The binder covers a patch made of a helix, the loop that follows it and part of a strand on its target, a GNAT family acetyltransferase from Bacteroidota. All structures and binding effects described here are computed, not measured.

Target sequence: MIIIKQIEMQDRLYKQEQDLRNRILLRPIGLPDHGWEMDDHKAWHFVAVEKDKVVGCVILVPLDQEHRSAQLKQMAVETTCQYKGIGRLLVEALLVFAKEKKFREITCHAQDTAILFYLKNGFEIYDEPFVEVGVPHHHMRIFLDAIPAY

Starting minibinder, 73 residues: NQYVRKLVEFAQEYVDLVMSDPKEMKRAEYFLRSFMYLVKKVAKGPLSEEDNEALREIYDKLSAALEEVLRSQ

Predicted complex (target, then binder):
Amino acid sequence: MIIIKQIEMQDRLYKQEQDLRNRILLRPIGLPDHGWEMDDHKAWHFVAVEKDKVVGCVILVPLDQEHRSAQLKQMAVETTCQYKGIGRLLVEALLVFAKEKKFREITCHAQDTAILFYLKNGFEIYDEPFVEVGVPHHHMRIFLDAIPAY
Amino acid sequence: NQYVRKLVEFAQEYVDLVMSDPKEMKRAEYFLRSFMYLVKKVAKGPLSEEDNEALREIYDKLSAALEEVLRSQ
């Protein structure tokens, strides 16, 4: 059973979130552990839990003080769990939360291999592609006013 | 190629939705353009003849749907 939880940095699961991000996001590209935690203190954190283990995570970082726009960052799913729909569940929980907070727009940066995933979750490509960490990325966005109340 | 099959299937479902639901048609332009971009990007890779044909077919359907969307505006 996969359970999606919103947590804070003092939660015991935050250490597992950090470990997952280190294994899935940082180490594969040769970056040191904890290298992308600068926004964690201002973000809302969502984790997927299976048998007391964090097997997925994502964070939502506000881009302005009025909470009109926010960025989805640090999406990671445990390699052995990638066919269980965990990413979709995490994004769904994040978008429900963002809509309740009255955000109008959520953005993300997507590598080529993630574009279809984000399209399936209602994001569209906008603006010019760009390079980040030596890899092509795309700006993607979803407008929360257009999400069905389903 | 399983990725190509998933892309084509989802794009087809979206085309069907756009063409059957006026509310979706009104907001579909950037989604359709995004799908068309992704299909062209994937088609540049080394693919089987079957995968290439499937991508060409879905691109044409996406393009036709986009034309209908633009006409409706």

The target's helix presents nonpolar Ile115, Leu116 and Leu119 between charged Asp112 and Lys120. The loop contributes Gly122 to Ile125, and the strand His138. Two binder helices lie against this surface. Each round makes one mutation in the parent sequence, meaning the best binder so far, and compares the two.

Problem: How does the variant with alanine in place of Phe10 fare against the starting sequence?

Solution: It is predicted to fare far worse. On the binder's first helix, Phe10 rests against the target's Leu119 and Lys120, and with alanine no reliable bound arrangement emerges. In this particular sequence, the interface seems to depend on the ring.

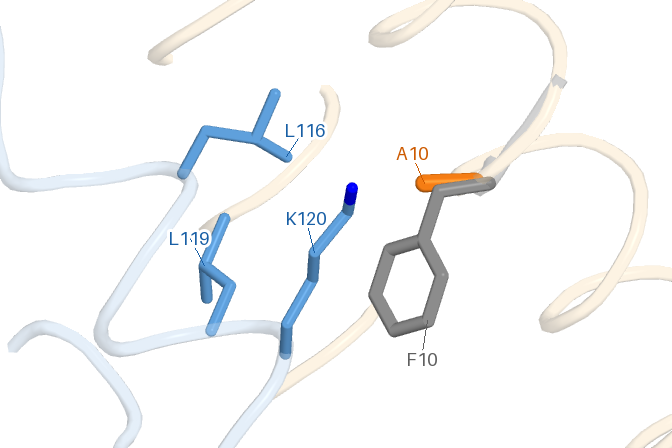
Alanine (orange) in place of Phe10 (gray), overlaid on the parent's pose, with target Leu116, Leu119 and Lys120 (blue). In every panel, a dashed line is a polar contact in that particular model; the text goes by what most predictions agree on, which may be fewer bonds.

Problem: Is predicted binding gained or reduced with arginine in place of Phe31?

Solution: Gained, by a wide margin, and this becomes the parent sequence. Phe31, on the second helix, lies against the target's Gly122 and Phe123. Arginine touches Gly122 and Glu124 and hydrogen bonds to the backbone of Leu119, which suggests that this helix end suits a hydrogen bond donor. Elsewhere, binder Leu38 gains contact with Leu119, while Phe10 trades Leu119 for Leu116.

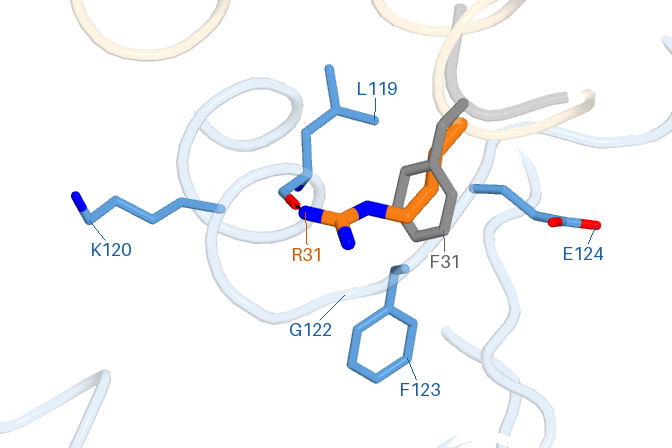
Arginine in place of Phe31, with target Leu119, Gly122, Phe123 and Glu124.

Problem: Would you keep or drop methionine in place of Phe10?

Solution: Drop it; modelled binding suffers. Methionine meets the target's Leu116 and Lys120 just as the ring does. Binder Lys6 gains contact with Leu116, but Leu38 loses the target's Leu119, which may be part of the cost.

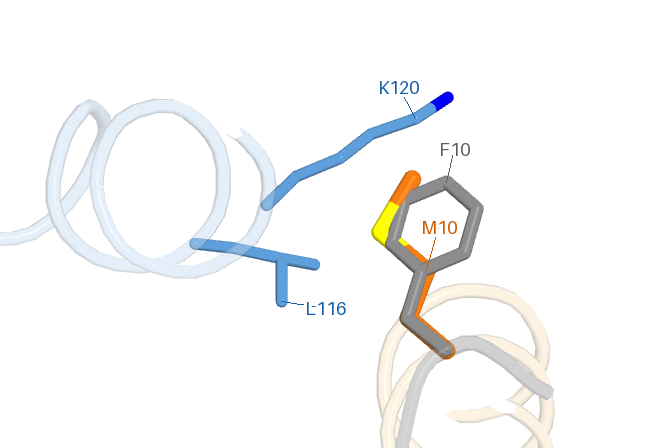
Methionine in place of Phe10, with target Leu116 and Lys120.

Problem: Could you tell me whether proline in place of Arg31 loses or gains affinity?

Solution: It loses a great deal of predicted affinity. Arginine bonds to the target's Leu119 backbone and lies along the loop, whereas the proline variant cannot be placed with confidence. Proline cannot donate that hydrogen bond, and it probably distorts the second helix too.

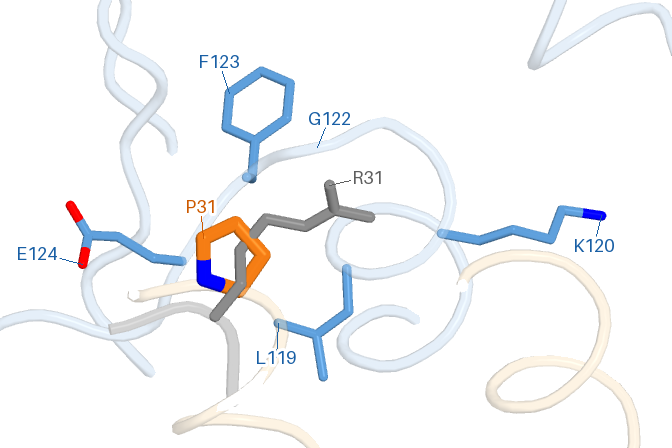
Proline in place of Arg31, with target Leu119, Gly122 and Glu124.

Problem: With alanine in place of Leu38, does the binder hold the target more tightly?

Solution: No; binding is predicted to be much weaker. From the second helix, Leu38 reaches the target's Ile115, Leu116 and Leu119. Alanine only grazes Ile115 and Leu119, and its methyl group likely leaves this hydrophobic patch poorly covered.

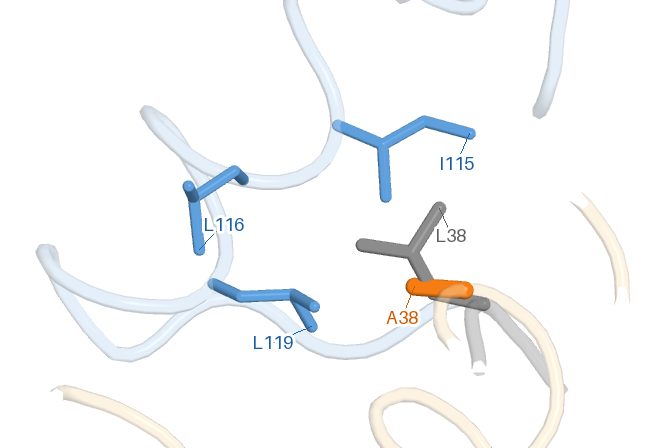
Alanine in place of Leu38, with target Ile115, Leu116 and Leu119.

Problem: How does tryptophan in place of Tyr3 compare with the parent sequence?

Solution: It fares worse in the prediction. Either ring on the first helix leans on the target's Leu116, so the larger one finds no new partner. Binder Leu38 also loses touch with the target's Leu119, hinting that the added bulk disturbs the fit.

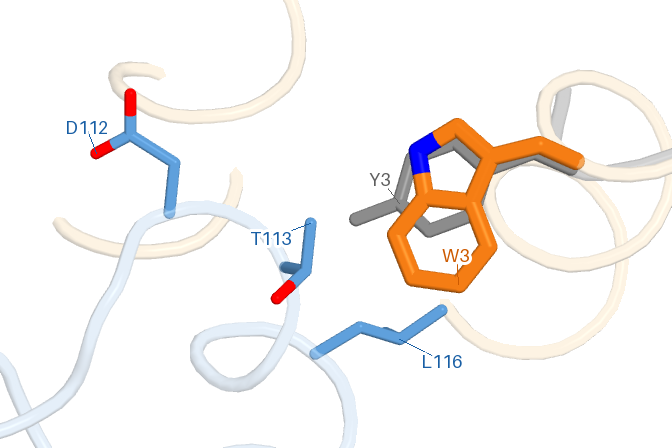
Tryptophan in place of Tyr3, with target Asp112, Thr113 and Leu116.

Problem: Is binding gained or reduced with threonine in place of Leu38?

Solution: Computed binding is sharply reduced. Leucine covers the target's Ile115, Leu116 and Leu119, while threonine yields no dependable model of the complex. Being shorter, polar and less favorable in a helix, it is plausibly a poor match for this nonpolar spot.

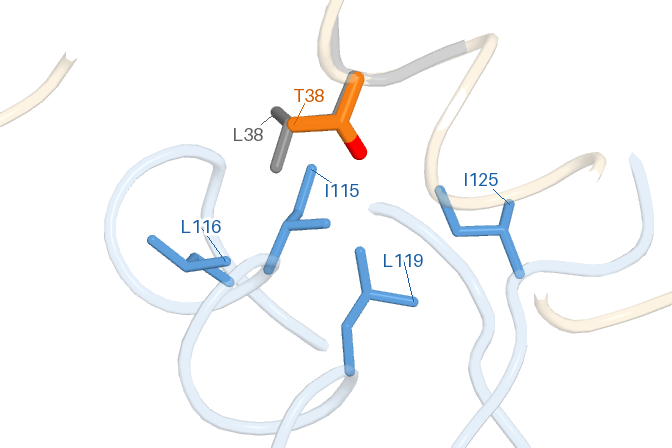
Threonine in place of Leu38, overlaid on the parent's pose, with target Ile115, Leu116, Leu119 and Ile125.

Problem: Would you keep or drop arginine in place of Tyr30?

Solution: Either way; predicted binding hardly shifts, and the parent sequence stays. Like tyrosine, arginine at this second-helix position lies against the target's Glu124, and it adds a salt bridge to it. It also comes near the target's Arg141, so repulsion may offset the attraction.

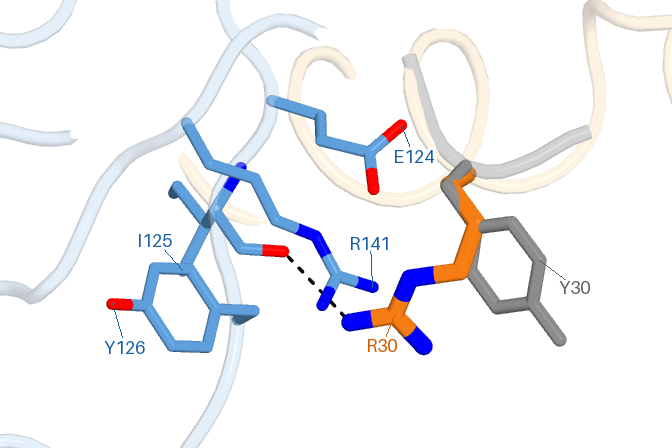
Arginine in place of Tyr30, with target Glu124, Ile125, Tyr126 and Arg141.

Problem: Does the binder lose or gain affinity with tyrosine in place of Leu38?

Solution: It is predicted to lose heavily. Tyrosine retains the target's Ile115 and Leu119 and hydrogen bonds to the Asp112 backbone, but gives up Leu116. Other binder residues adjust: Phe10 reaches Leu119, Ser34 reaches Glu124, and Arg27 moves its hydrogen bond from the backbone of the target's Ala146 to that of Asp145. The ring appears too bulky for the space leucine fills.

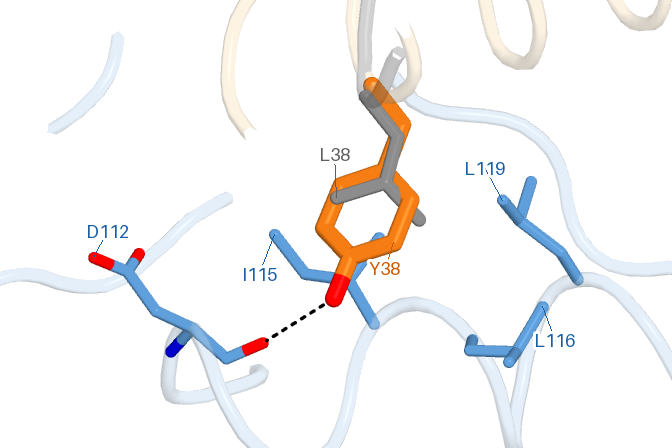
Tyrosine in place of Leu38, with target Asp112, Ile115, Leu116 and Leu119.

Problem: Does glutamine in place of Leu7 make binding tighter?

Solution: No; expected binding is far weaker. Leu7, on the first helix, sits against the target's Leu116, and with glutamine the binder's placement becomes uncertain. A polar amide is presumably a poor substitute in a contact between two leucines.

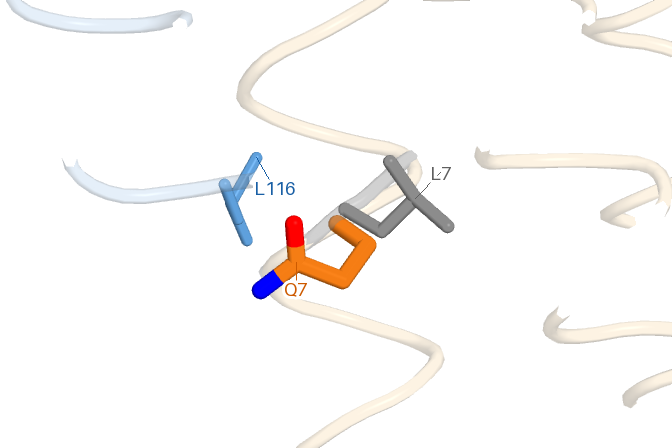
Glutamine in place of Leu7, overlaid on the parent's pose, with target Leu116.

Problem: How does asparagine in place of Tyr30 fare?

Solution: About as well as the parent sequence, by prediction, so it is not carried forward. Both side chains touch the target's Glu124, which suggests that this contact does not need an aromatic ring.

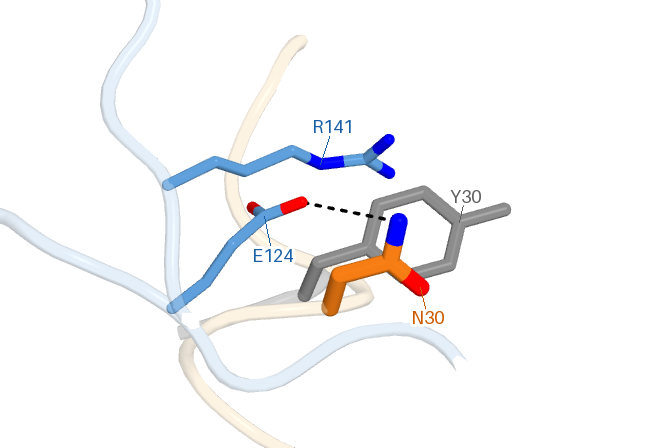
Asparagine in place of Tyr30, with target Glu124 and Arg141.

Problem: Is modelled binding gained or reduced with glutamate in place of Lys6?

Solution: Gained, and Glu6 joins Arg31 in the parent sequence. Lys6, on the first helix, only brushes the target's Leu116. Glutamate settles against that leucine and forms a salt bridge with the target's Lys120, so complementary charge is the likely benefit. The gain comes even though binder Phe10 loses Leu116 and Arg27 loses its hydrogen bond to the target's Ala146.

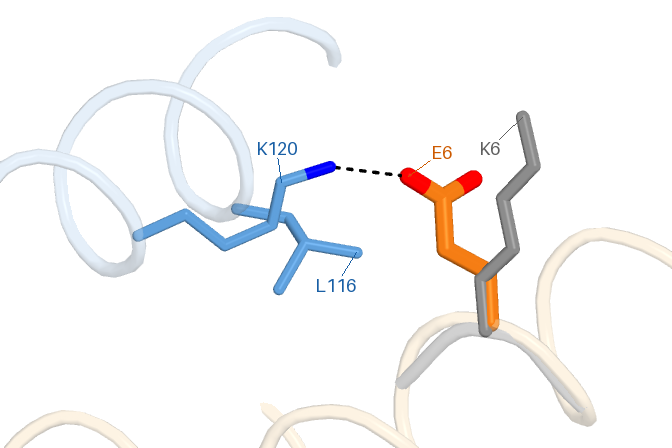
Glutamate in place of Lys6, with target Leu116 and Lys120.

Problem: Would you keep or drop glutamine in place of Tyr30?

Solution: Keep it; predicted binding improves, and the parent sequence now carries Gln30. Glutamine preserves the contact with the target's Glu124 and adds a hydrogen bond to the Ile125 backbone. It is one methylene longer than asparagine, which may supply the reach, although asparagine was tried in an earlier parent.

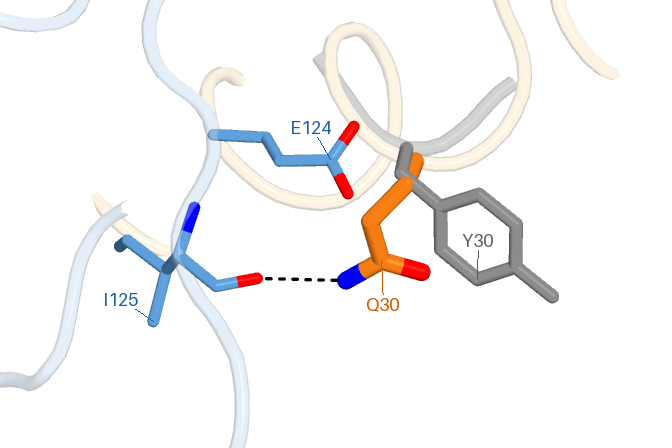
Glutamine in place of Tyr30, with target Glu124 and Ile125.

Problem: Could you say whether glutamate in place of Phe10 loses or gains affinity?

Solution: Neither; computed affinity is about level, and the parent sequence stands. Here Phe10 touches only the target's Lys120. Glutamate touches both Lys120 and Leu116, without forming a salt bridge. The ring seems dispensable in this setting.

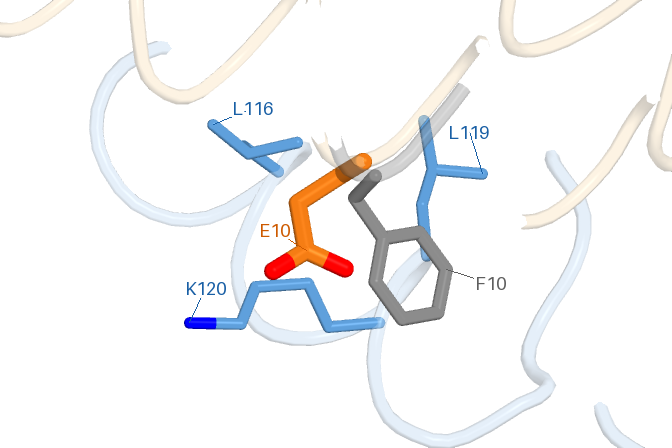
Glutamate in place of Phe10, with target Leu116, Leu119 and Lys120.

Problem: Does the variant with tryptophan in place of Arg27 bind more tightly?

Solution: No, predicted binding is essentially unchanged, and arginine stays. In this parent, Arg27 on the second helix has no consistent partner. Tryptophan reaches Asp145 and Ala146 near the end of the target chain, but these outlying contacts apparently add little.

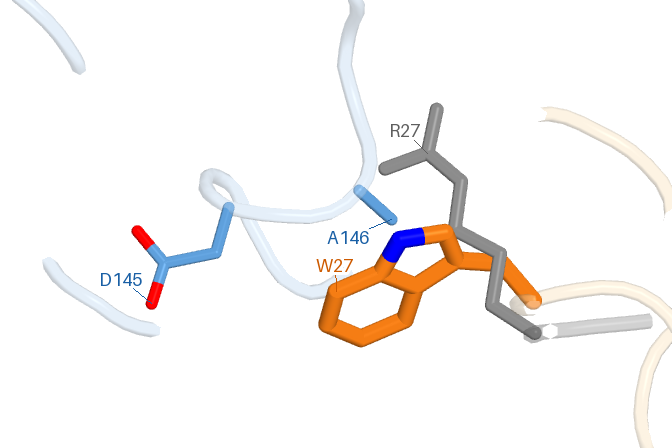
Tryptophan in place of Arg27, with target Asp145 and Ala146.

Problem: How does tyrosine in place of Phe35 fare against the parent sequence?

Solution: It is predicted to fare about equally and is not adopted. Both rings reach from the second helix to the target's Leu119, and the hydroxyl gains no hydrogen bond to the target. Binder Arg31 loses contact with Glu124 at no evident cost.

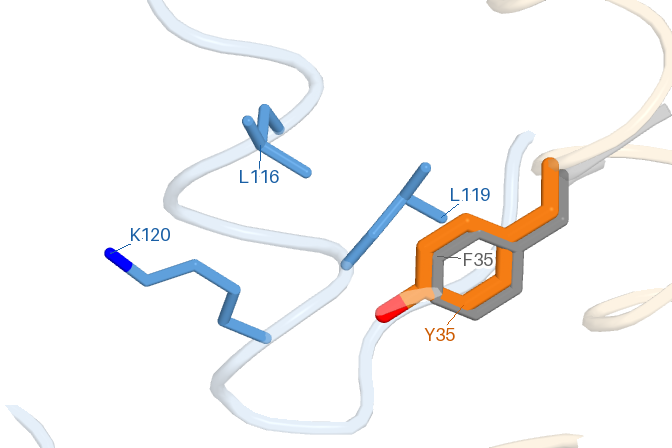
Tyrosine in place of Phe35, with target Leu116, Leu119 and Lys120.

Problem: In the current parent sequence, is binding gained or reduced with alanine in place of Phe10?

Solution: Predicted binding is gained, and the mutation is kept. Alanine touches the target's Lys120 as the ring does, and binder Arg31 loses Glu124, so the contacts do not explain the gain. The same mutation is very damaging in the first round. Arg31, Glu6 and Gln30 have arrived since and may anchor the binder without the ring, though no round isolates which of them matters.

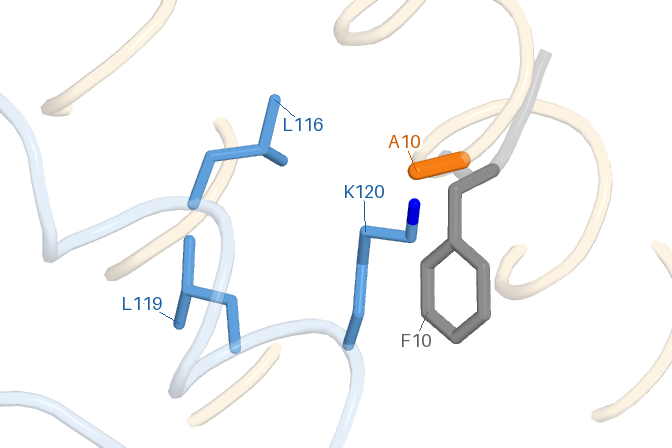
Alanine in place of Phe10, with target Leu116, Leu119 and Lys120.

The best design overall carries Glu6, Ala10, Gln30 and Arg31. It is predicted to bind far better than the start, and its interface is modelled with confidence.

Final sequence: NQYVRELVEAAQEYVDLVMSDPKEMKRAEQRLRSFMYLVKKVAKGPLSEEDNEALREIYDKLSAALEEVLRSQ

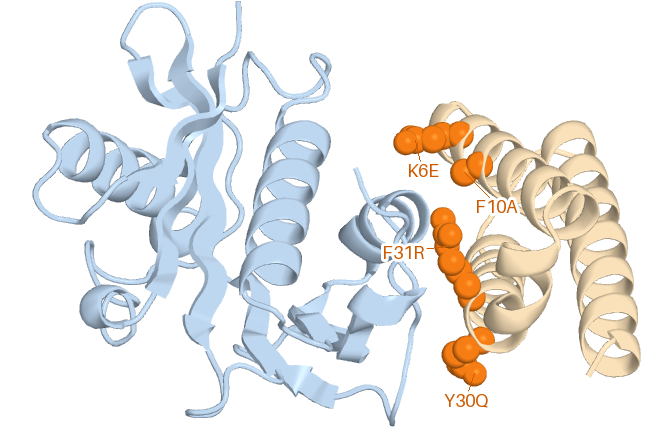
The final complex, with the target pale blue, the binder pale orange and the side chains that differ from the start as orange spheres.

The predictions favor a binder that covers the target's Ile115, Leu116 and Leu119 with well-fitted nonpolar side chains. Leucine at binder position 38 far outperforms the smaller, polar and aromatic alternatives tried, and position 7 strongly prefers leucine to glutamine. Tyr3 and Phe35 complete this cover, with tyrosine tolerated at 35.

Around that center, the predictions favor polar groups with specific partners: glutamate at 6 for the target's Lys120, arginine at 31 for the Leu119 backbone, and glutamine at 30 for the Ile125 backbone. In the final model, binder Ser34 also hydrogen bonds to the Ile125 backbone, Tyr37 hydrogen bonds to His138, and Lys41 forms a salt bridge with Asp112, though no round tests these three.

They disfavor proline at 31 and tryptophan at 3, and give no clear reward for a large ring at 27 or for a positive charge at 30, close to the target's Arg141. Position 10 depends on the rest of the binder: phenylalanine is favored over alanine in the starting sequence, and alanine over phenylalanine once the three polar mutations are present.